Biochemist: The target is a bacterial hotdog fold thioesterase.

Target sequence: TRIGEDELEATMPVDHRTHQPFGLLHGGASVVLAETLGSVAGYLCTEGEQKVVGLEVNANHIRSVRSGRVRGVCRALHAGSRHQVWRIDILDEQGRLCCSSRLTTAVV

Starting minibinder: QSLFDREGPIELILRRRRGGRLSKKHSAEELAAFAKENGLSIIKNGDDVEVRVEEDDDYITIYIYFDPAAALQ

Predicted starting complex, target first:
């Protein structure tokens, strides 16, 4: 089954709930957004009682964000029956790349 | 504009193209169960904040809530 044709996107606010102590978007919050997007995308590709578990996530933090919102865009790099690899790009309101992430998931 | 209280849990607005292959096999109830199992539902005023699914001509929109402070510990 081909699962890499569809895109999943999400937005997340940048405010005190997602800030690190110095008032910038916490790198961990970016990773949570990326994992959430990839996990939901993986789940949407399952059937019946199948479940999705994350195997590996990585992220490169490119640009700081202080306020506003970020938008994550998730697409499949590989979509097998048992493993998927997701690319998640997190962008600021001007469309600039803030975090580049990949998530590997397994269908169990 | 978000209607969610900025002092409450984070609202994630996830959107996918309608008619894609990601899933036609999962109900809103199954998505809500998945979200709860994975910590994406937050109790609000003593009740769970549900996963909501809305659909228009082009997109299916999924509203998910979470507490990033819990995830960042």
């Amino acid at each position: 089954t081909r699962i890499g044709e569809d895109e999943l996107e999400a937005t997340m606010p940048v405010d005190h709930r997602t800030h690190q102590p110095f008032g910038l978007l916490h790198g961990g919050a970016s990773v949570v957004l990326a994992e959430t997007l990839g996990s939901v995308a993986g789940y949407l590709c399952t059937e019946g009682e199948q479940k999705v578990v994350g195997l590996e996530v990585n992220a490169n933090h490119i640009r700081s964000v202080r306020s506003g919102r970020v938008r994550g865009v998730c697409r499949a790099l590989h979509a097998g029956s048992r493993h998927q690899v997701w690319r998640i790009d997190i962008l600021d309101e001007q469309g600039r790349l803030c975090c580049s992430s990949r998530l590997t998931t397994a269908v169990v | 504009q978000s209607l969610f209280d900025r002092e409450g849990p984070i609202e994630l607005i996830l959107r996918r193209r309608r008619g894609g292959r990601l899933s036609k096999k999962h109900s809103a109830e199954e998505l809500a169960a998945f979200a709860k199992e994975n910590g994406l539902s937050i109790i609000k005023n003593g009740d769970d904040v549900e996963v909501r699914v809305e659909e228009d001509d082009d997109y299916i929109t999924i509203y998910i809530y979470f507490d990033p402070a819990a995830a960042l510990q």

All structures and binding outcomes here are computed from modelled interfaces, not measured.

Binder G20 grazes target D6, and binder P68 rests on target R17. Does G20→Q + P68→D outperform the start?

Structural biologist: No, it is predicted to underperform. No reliable pose emerges, so contacts cannot explain why.

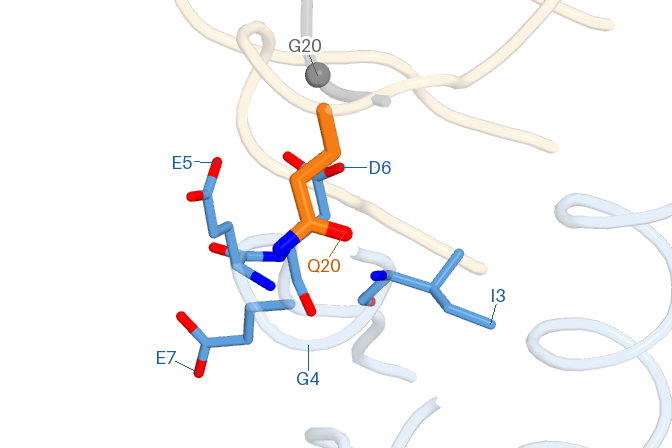
G20→Q on the earlier pose near target I3 to E7, with the old side chain gray, the new orange and target residues blue. Throughout, dashed lines are the polar contacts of just the one model drawn; only those that persist from model to model count as bonds in the text.

Biochemist: Binder E11 skims target T11, R21's backbone hydrogen-bonds to target D6, and F66 meets target V32. Does E11→T + R21→M + F66→Y weaken the interaction?

Structural biologist: No, predicted binding is essentially unaffected, and the start stays. M21 keeps the bond and lies against target D6 and A79, while Y66 loses its contact, so gains may offset losses.

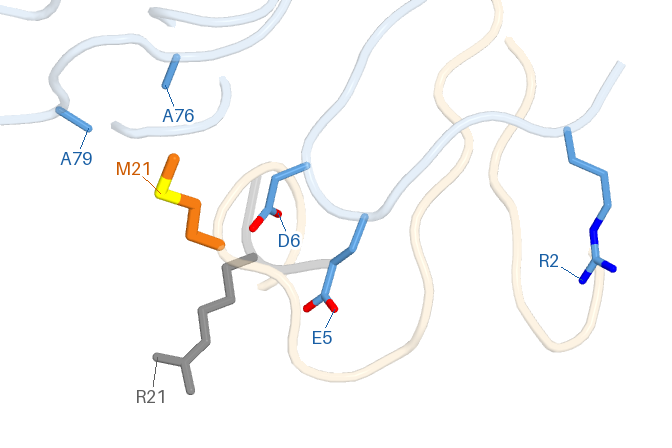
R21→M near target D6 and A79.

Biochemist: Binder helix residue F34 covers target S39, V40 and Y43, while A71 brushes target V32. Does F34→I + A71→L reduce the hold?

Structural biologist: No, the predicted hold becomes firmer, and both edits carry forward. I34 gives up target V40, while L71 reaches target T18 and A29. The larger loop side chain may add useful hydrophobic packing.

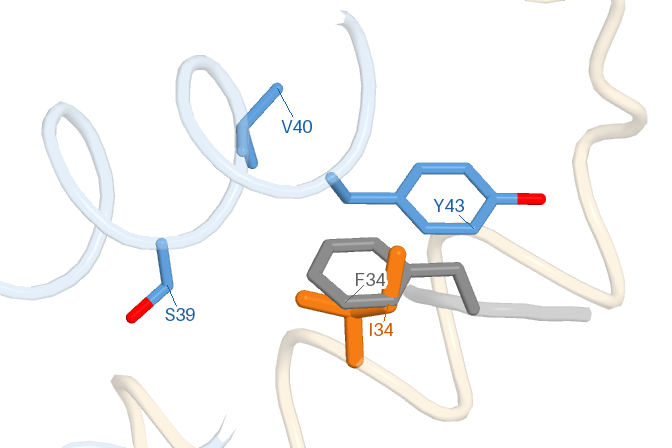
F34→I beside target S39, V40 and Y43.

Biochemist: Binder K24 now lies along target Y43, L44 and T46, with several hydrogen bonds; E11 and G39 only skim the target. Could E11→Y + K24→L + G39→P tighten the hold?

Structural biologist: No, the predicted hold is far looser, with no dependable pose. Proline may disrupt the binder's helix, and leucine cannot make side-chain hydrogen bonds, but neither effect is isolated.

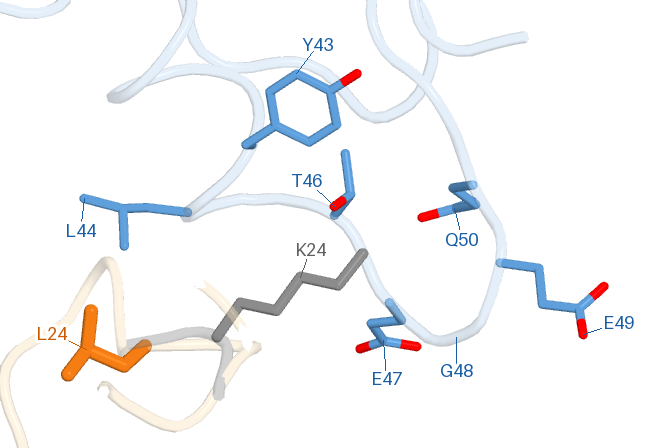
K24→L near target Y43, L44 and T46.

Biochemist: Binder helix residue L31 leans on target Y43. How does L31→T alter recognition?

Structural biologist: Predicted recognition worsens. T31 meets target L44 instead, and binder L22 loses target L8 and A41. The cost may lie in that neighbouring packing.

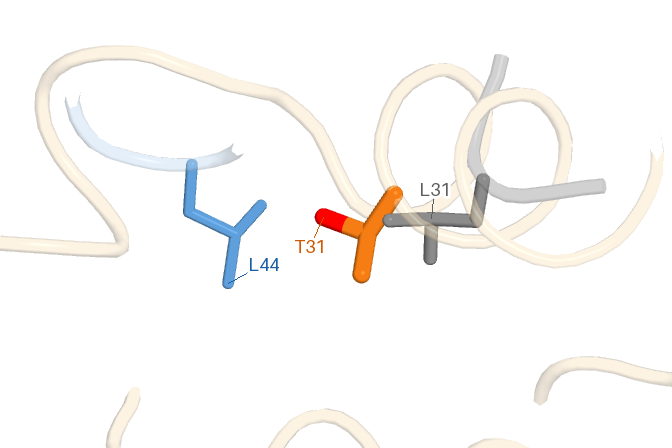
L31→T beside target L44, with the old binder on the new pose.

Biochemist: Binder loop residue L22 nestles among target D6, E7, L8, A41 and L44; binder E7 and G39 make only glancing contacts. Does E7→Q + L22→Q + G39→K outperform the best design so far?

Structural biologist: No, it is predicted to underperform. Q22 retains only target L44, and the other two remain peripheral. A polar amide probably suits this partly hydrophobic patch poorly.

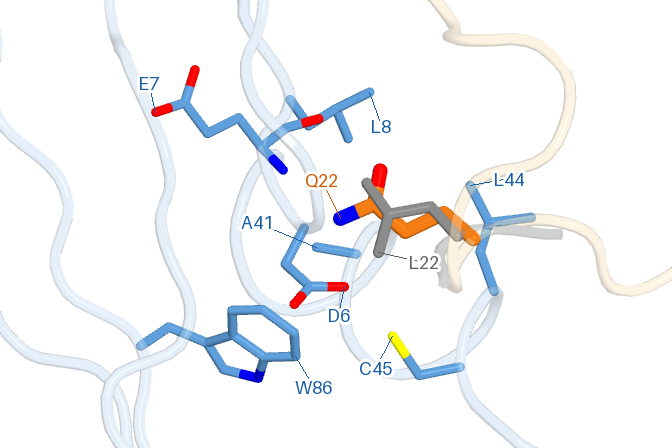
L22→Q near target L8, A41 and L44.

Biochemist: At that same patch, does L22→I alone weaken the interaction?

Structural biologist: Yes, the modelled interaction weakens. I22 merely grazes target L44. Isoleucine is hydrophobic too but branches nearer the backbone, so shape apparently matters.

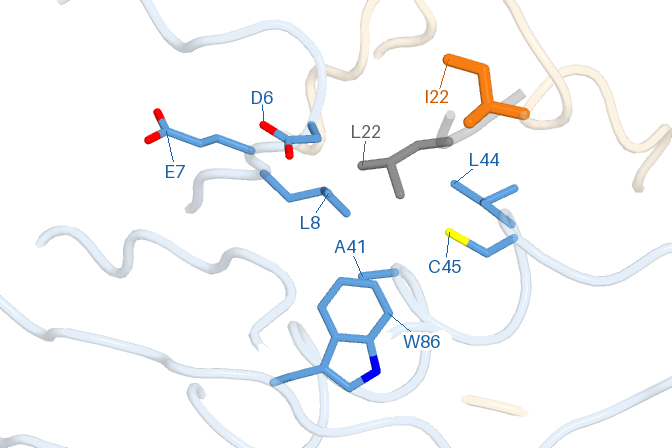
L22→I near target L8, A41 and L44.

Biochemist: Binder K24 hydrogen-bonds to target L44, T46, G48 and Q50, and binder I43 touches target V32. Does K24→T + I43→M reduce the hold?

Structural biologist: Yes, the predicted hold is reduced. T24 has no stable contact, and M43 scarcely reaches target V32. Threonine may be too short to sustain lysine's network.

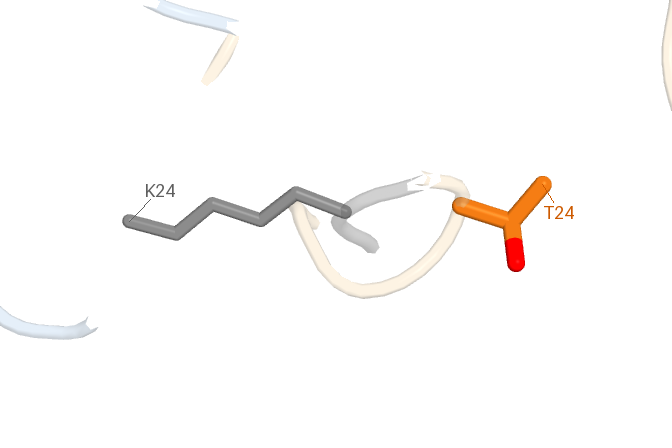
K24→T, with the old binder on the new pose and no target residue close enough to draw.

Biochemist: Binder G8 brushes target R17, and strand residue F66 rests on target V32. Could G8→S + F66→R tighten the hold?

Structural biologist: No, a looser hold is predicted. S8 remains marginal and R66 finds no lasting partner. A charged group is probably a poor match for valine.

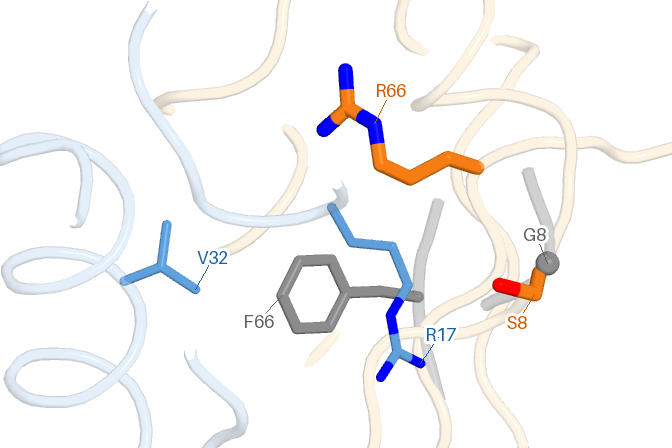
G8→S + F66→R with target R17 and V32.

Biochemist: Binder E11 skims the surface, while R21 bonds through its backbone to target D6 and touches target C45. How does E11→W + R21→H alter recognition?

Structural biologist: Predicted recognition worsens greatly. Without a trustworthy pose, the cause remains open.

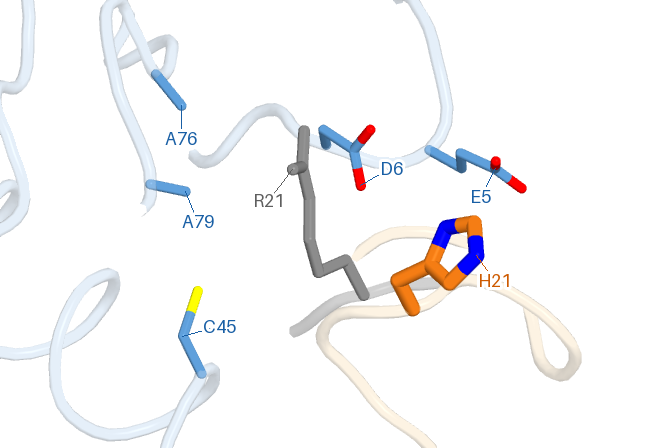
R21→H near target D6 and C45.

Biochemist: Binder L71 sits against target T18 and A29. Does L71→N outperform the best design so far?

Structural biologist: No, it is predicted to underperform. N71 disengages, and binder P68 loses target R17. This single edit suggests that leucine's nonpolar packing contributes.

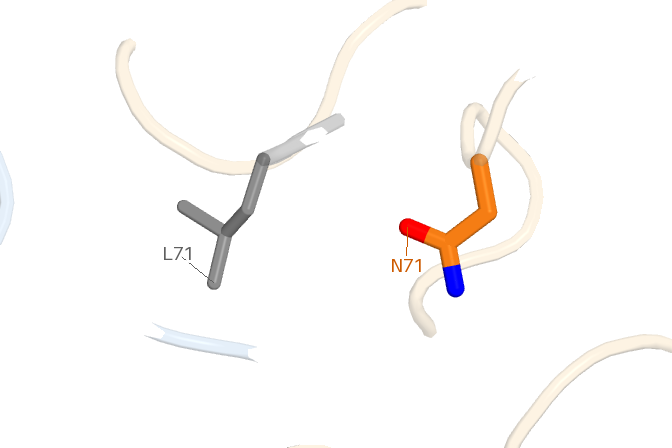
L71→N, with the old binder on the new pose and no target residue within drawing range.

Biochemist: Binder R21 contacts target D6 and C45. Does R21→E weaken the interaction?

Structural biologist: Yes, the predicted interaction weakens sharply. E21 keeps no stable contact, and binder L14 and L22 lose target L8. The target's acidic E5, D6 and E7 plausibly repel glutamate.

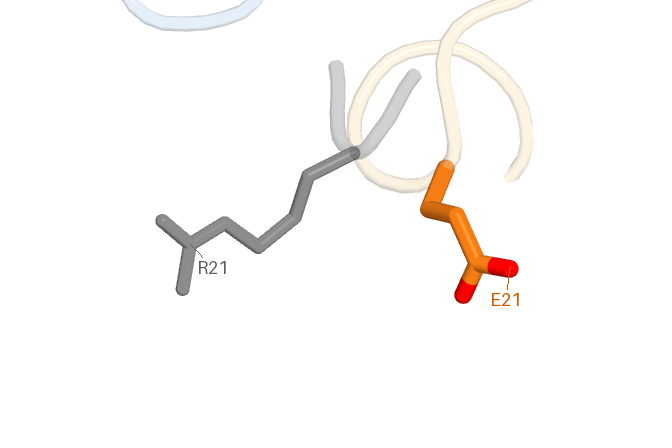
R21→E, with the old binder on the new pose and no target residue near enough to show.

Biochemist: Binder R17 lies along target I3 to E5, L22 occupies the patch by target L8, and K24 bonds around target T46. Does R17→K + L22→T + K24→T reduce the hold?

Structural biologist: Yes, the predicted hold is greatly reduced. K17 loses its packing but stays near the like-charged target R2, T22 disengages, and T24 just brushes target L44. Several neighbouring anchors probably fail together.

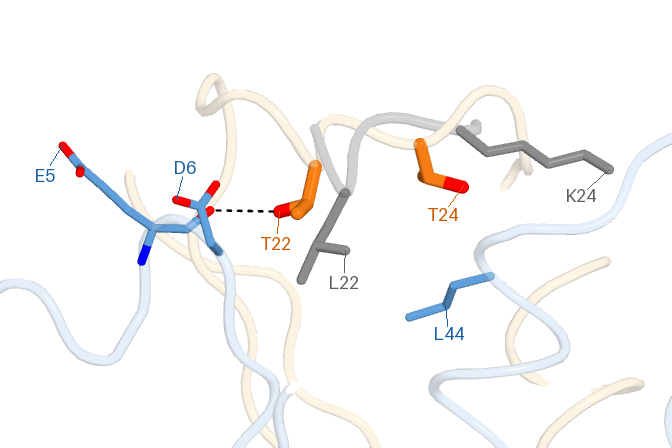
L22→T + K24→T near target E5, D6 and L44, with the old binder on the new pose.

Biochemist: Binder I13 pairs backbones with target T11, E30 hydrogen-bonds to target Y43, and I62 grazes target V40. Could I13→Y + E30→L + I62→M tighten the hold?

Structural biologist: No, the computed hold is looser. Y13 preserves the pairing, M62 reaches target T36, and L30 trades its hydrogen bond for packing. That trade may be costly, though it is not isolated.

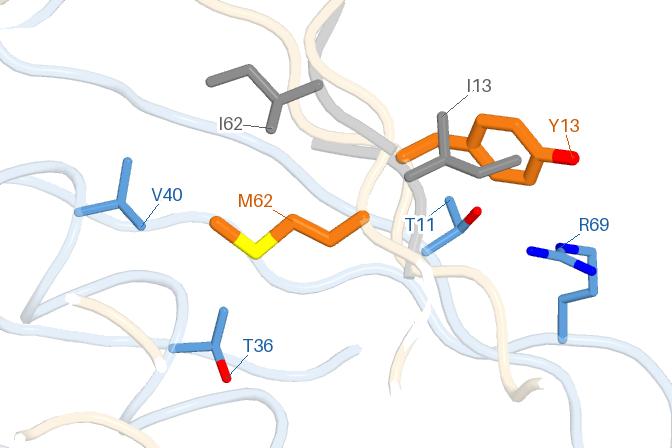
I13→Y + I62→M near target T11, T36 and V40.

Biochemist: Binder L31 touches target Y43, I34 meets target S39 and Y43, and L40 skims target V32 and T36. How does L31→T + I34→F + L40→K alter recognition?

Structural biologist: Predicted recognition improves, and all three carry forward. F34 spans target S39, V40, Y43 and V52, T31 meets target Y43 and L44, and K40 has no settled partner. The ring's broader coverage may help, especially as L31→T alone fared worse, but the credit cannot be assigned.

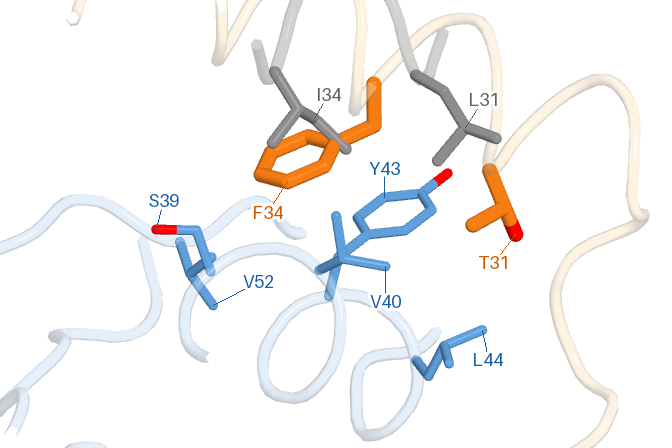
I34→F + L31→T with target S39, V40, Y43, L44 and V52.

Biochemist: Binder R21 now forms a salt bridge with target D6. Does R21→K outperform the best design so far?

Structural biologist: Yes, it is predicted to outperform, and it is kept. K21 only grazes target E7, but binder R17 gains a backbone pairing with that residue. Lysine may let the strand settle while remaining compatible with the acidic surface.

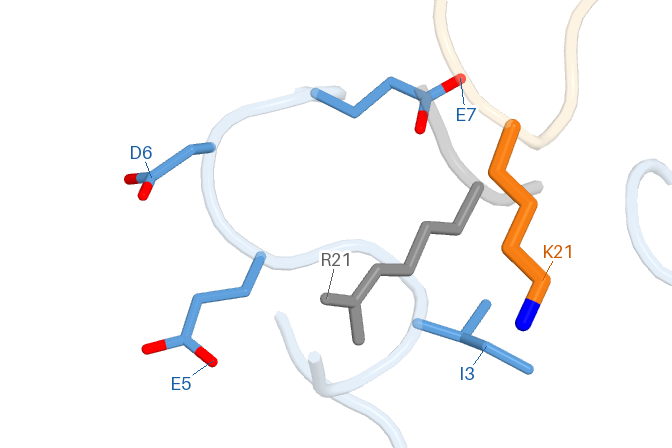
R21→K near target E5, D6 and E7.

Biochemist: Binder I13 pairs with target T11, R16 rests on target L8 and L44, and T31 touches target L44. Does I13→T + R16→F + T31→L weaken the interaction?

Structural biologist: Yes, the modelled interaction weakens. All three keep their partners, and L31 adds target Y43, so local contacts do not explain it. Binder R17 loses its pairing with target E7, which may matter.

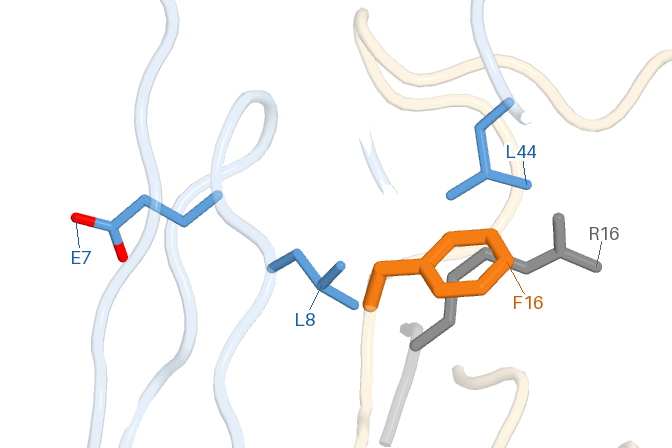
R16→F beside target E7, L8 and L44.

Biochemist: Binder R17 pairs with target E7, L22 contacts target I3, E7 and L44, and I43 meets target V32. Does R17→K + L22→Q + I43→Y reduce the hold?

Structural biologist: Yes, the predicted hold is reduced. Binder Y43 adds a hydrogen bond to target T36, but K17 loses its pairing and Q22 disengages. Those losses probably outweigh the gain.

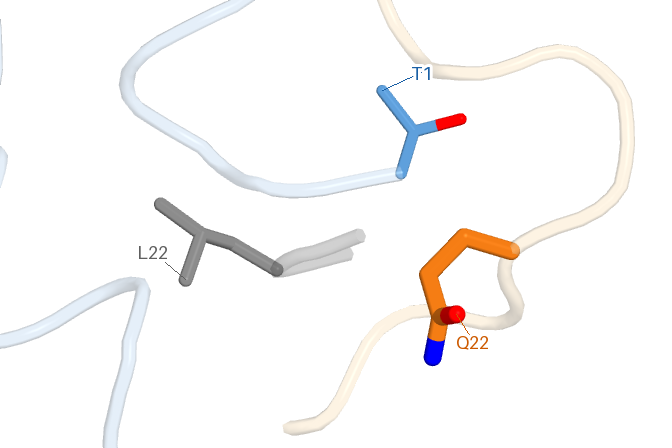
L22→Q near target T1, with the old binder on the new pose.

Biochemist: Binder I10 touches target M12, R17 and T18, I13 pairs with target T11, and binder H26 hydrogen-bonds to target Y43 and T46. Could I10→W + I13→Q + H26→L tighten the hold?

Structural biologist: No, a far looser hold is predicted, and the pose shifts. W10 meets target M12, P13 and A29, Q13 loses the pairing, and L26 only rests on target Y43. Tryptophan's bulk may displace the strand, while leucine cannot replace histidine's hydrogen bonds.

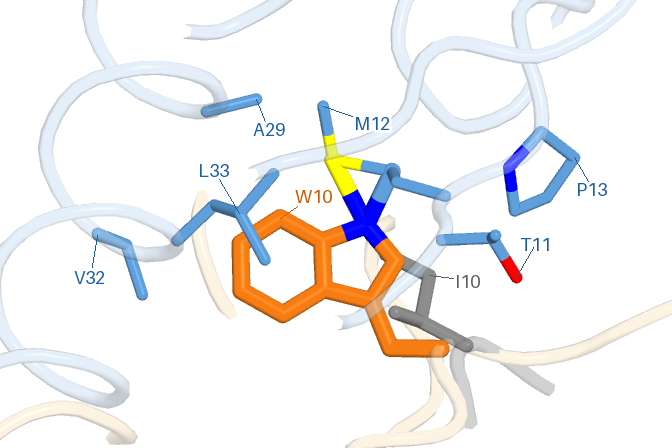
I10→W near target M12, P13 and A29, with the old binder on the new pose.

Biochemist: Which design is best overall?

Structural biologist: The one carrying R21→K + L31→T + L40→K + A71→L. It is predicted to bind far better than the start, with a confidently modelled interface.

Final sequence: QSLFDREGPIELILRRRRGGKLSKKHSAEETAAFAKENGKSIIKNGDDVEVRVEEDDDYITIYIYFDPAALLQ

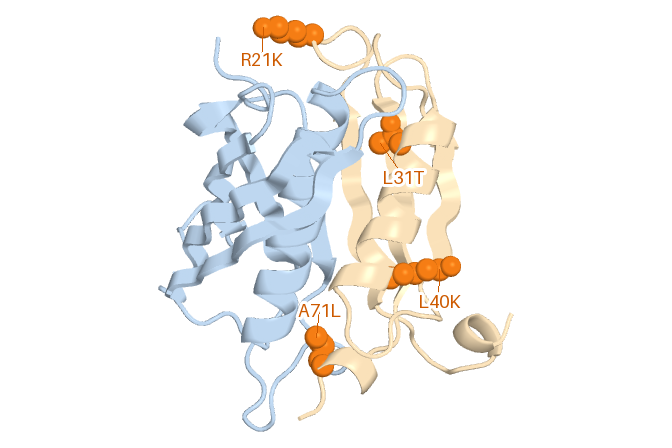
The final complex, with the target pale blue, the binder pale orange and side chains differing from the start as orange spheres.

Biochemist: What does this target want from a binder?

Structural biologist: The predictions favor a strand whose residues 13, 15 and 17 pair backbones with target T11, E9 and E7, while binder L12 and L14 cover the target helix. They favor leucine at binder positions 22 and 71, a hydrogen-bonding histidine at 26, and lysine at 21 beside the acidic stretch. Phenylalanine at 34 fares well alongside T31 and K40.

They disfavor negative charge at binder position 21, polar or beta-branched residues at 22, and asparagine at 71. Less certainly, since these came with other edits, they argue against tryptophan at 10, threonine at 24, proline at 39 and arginine at 66.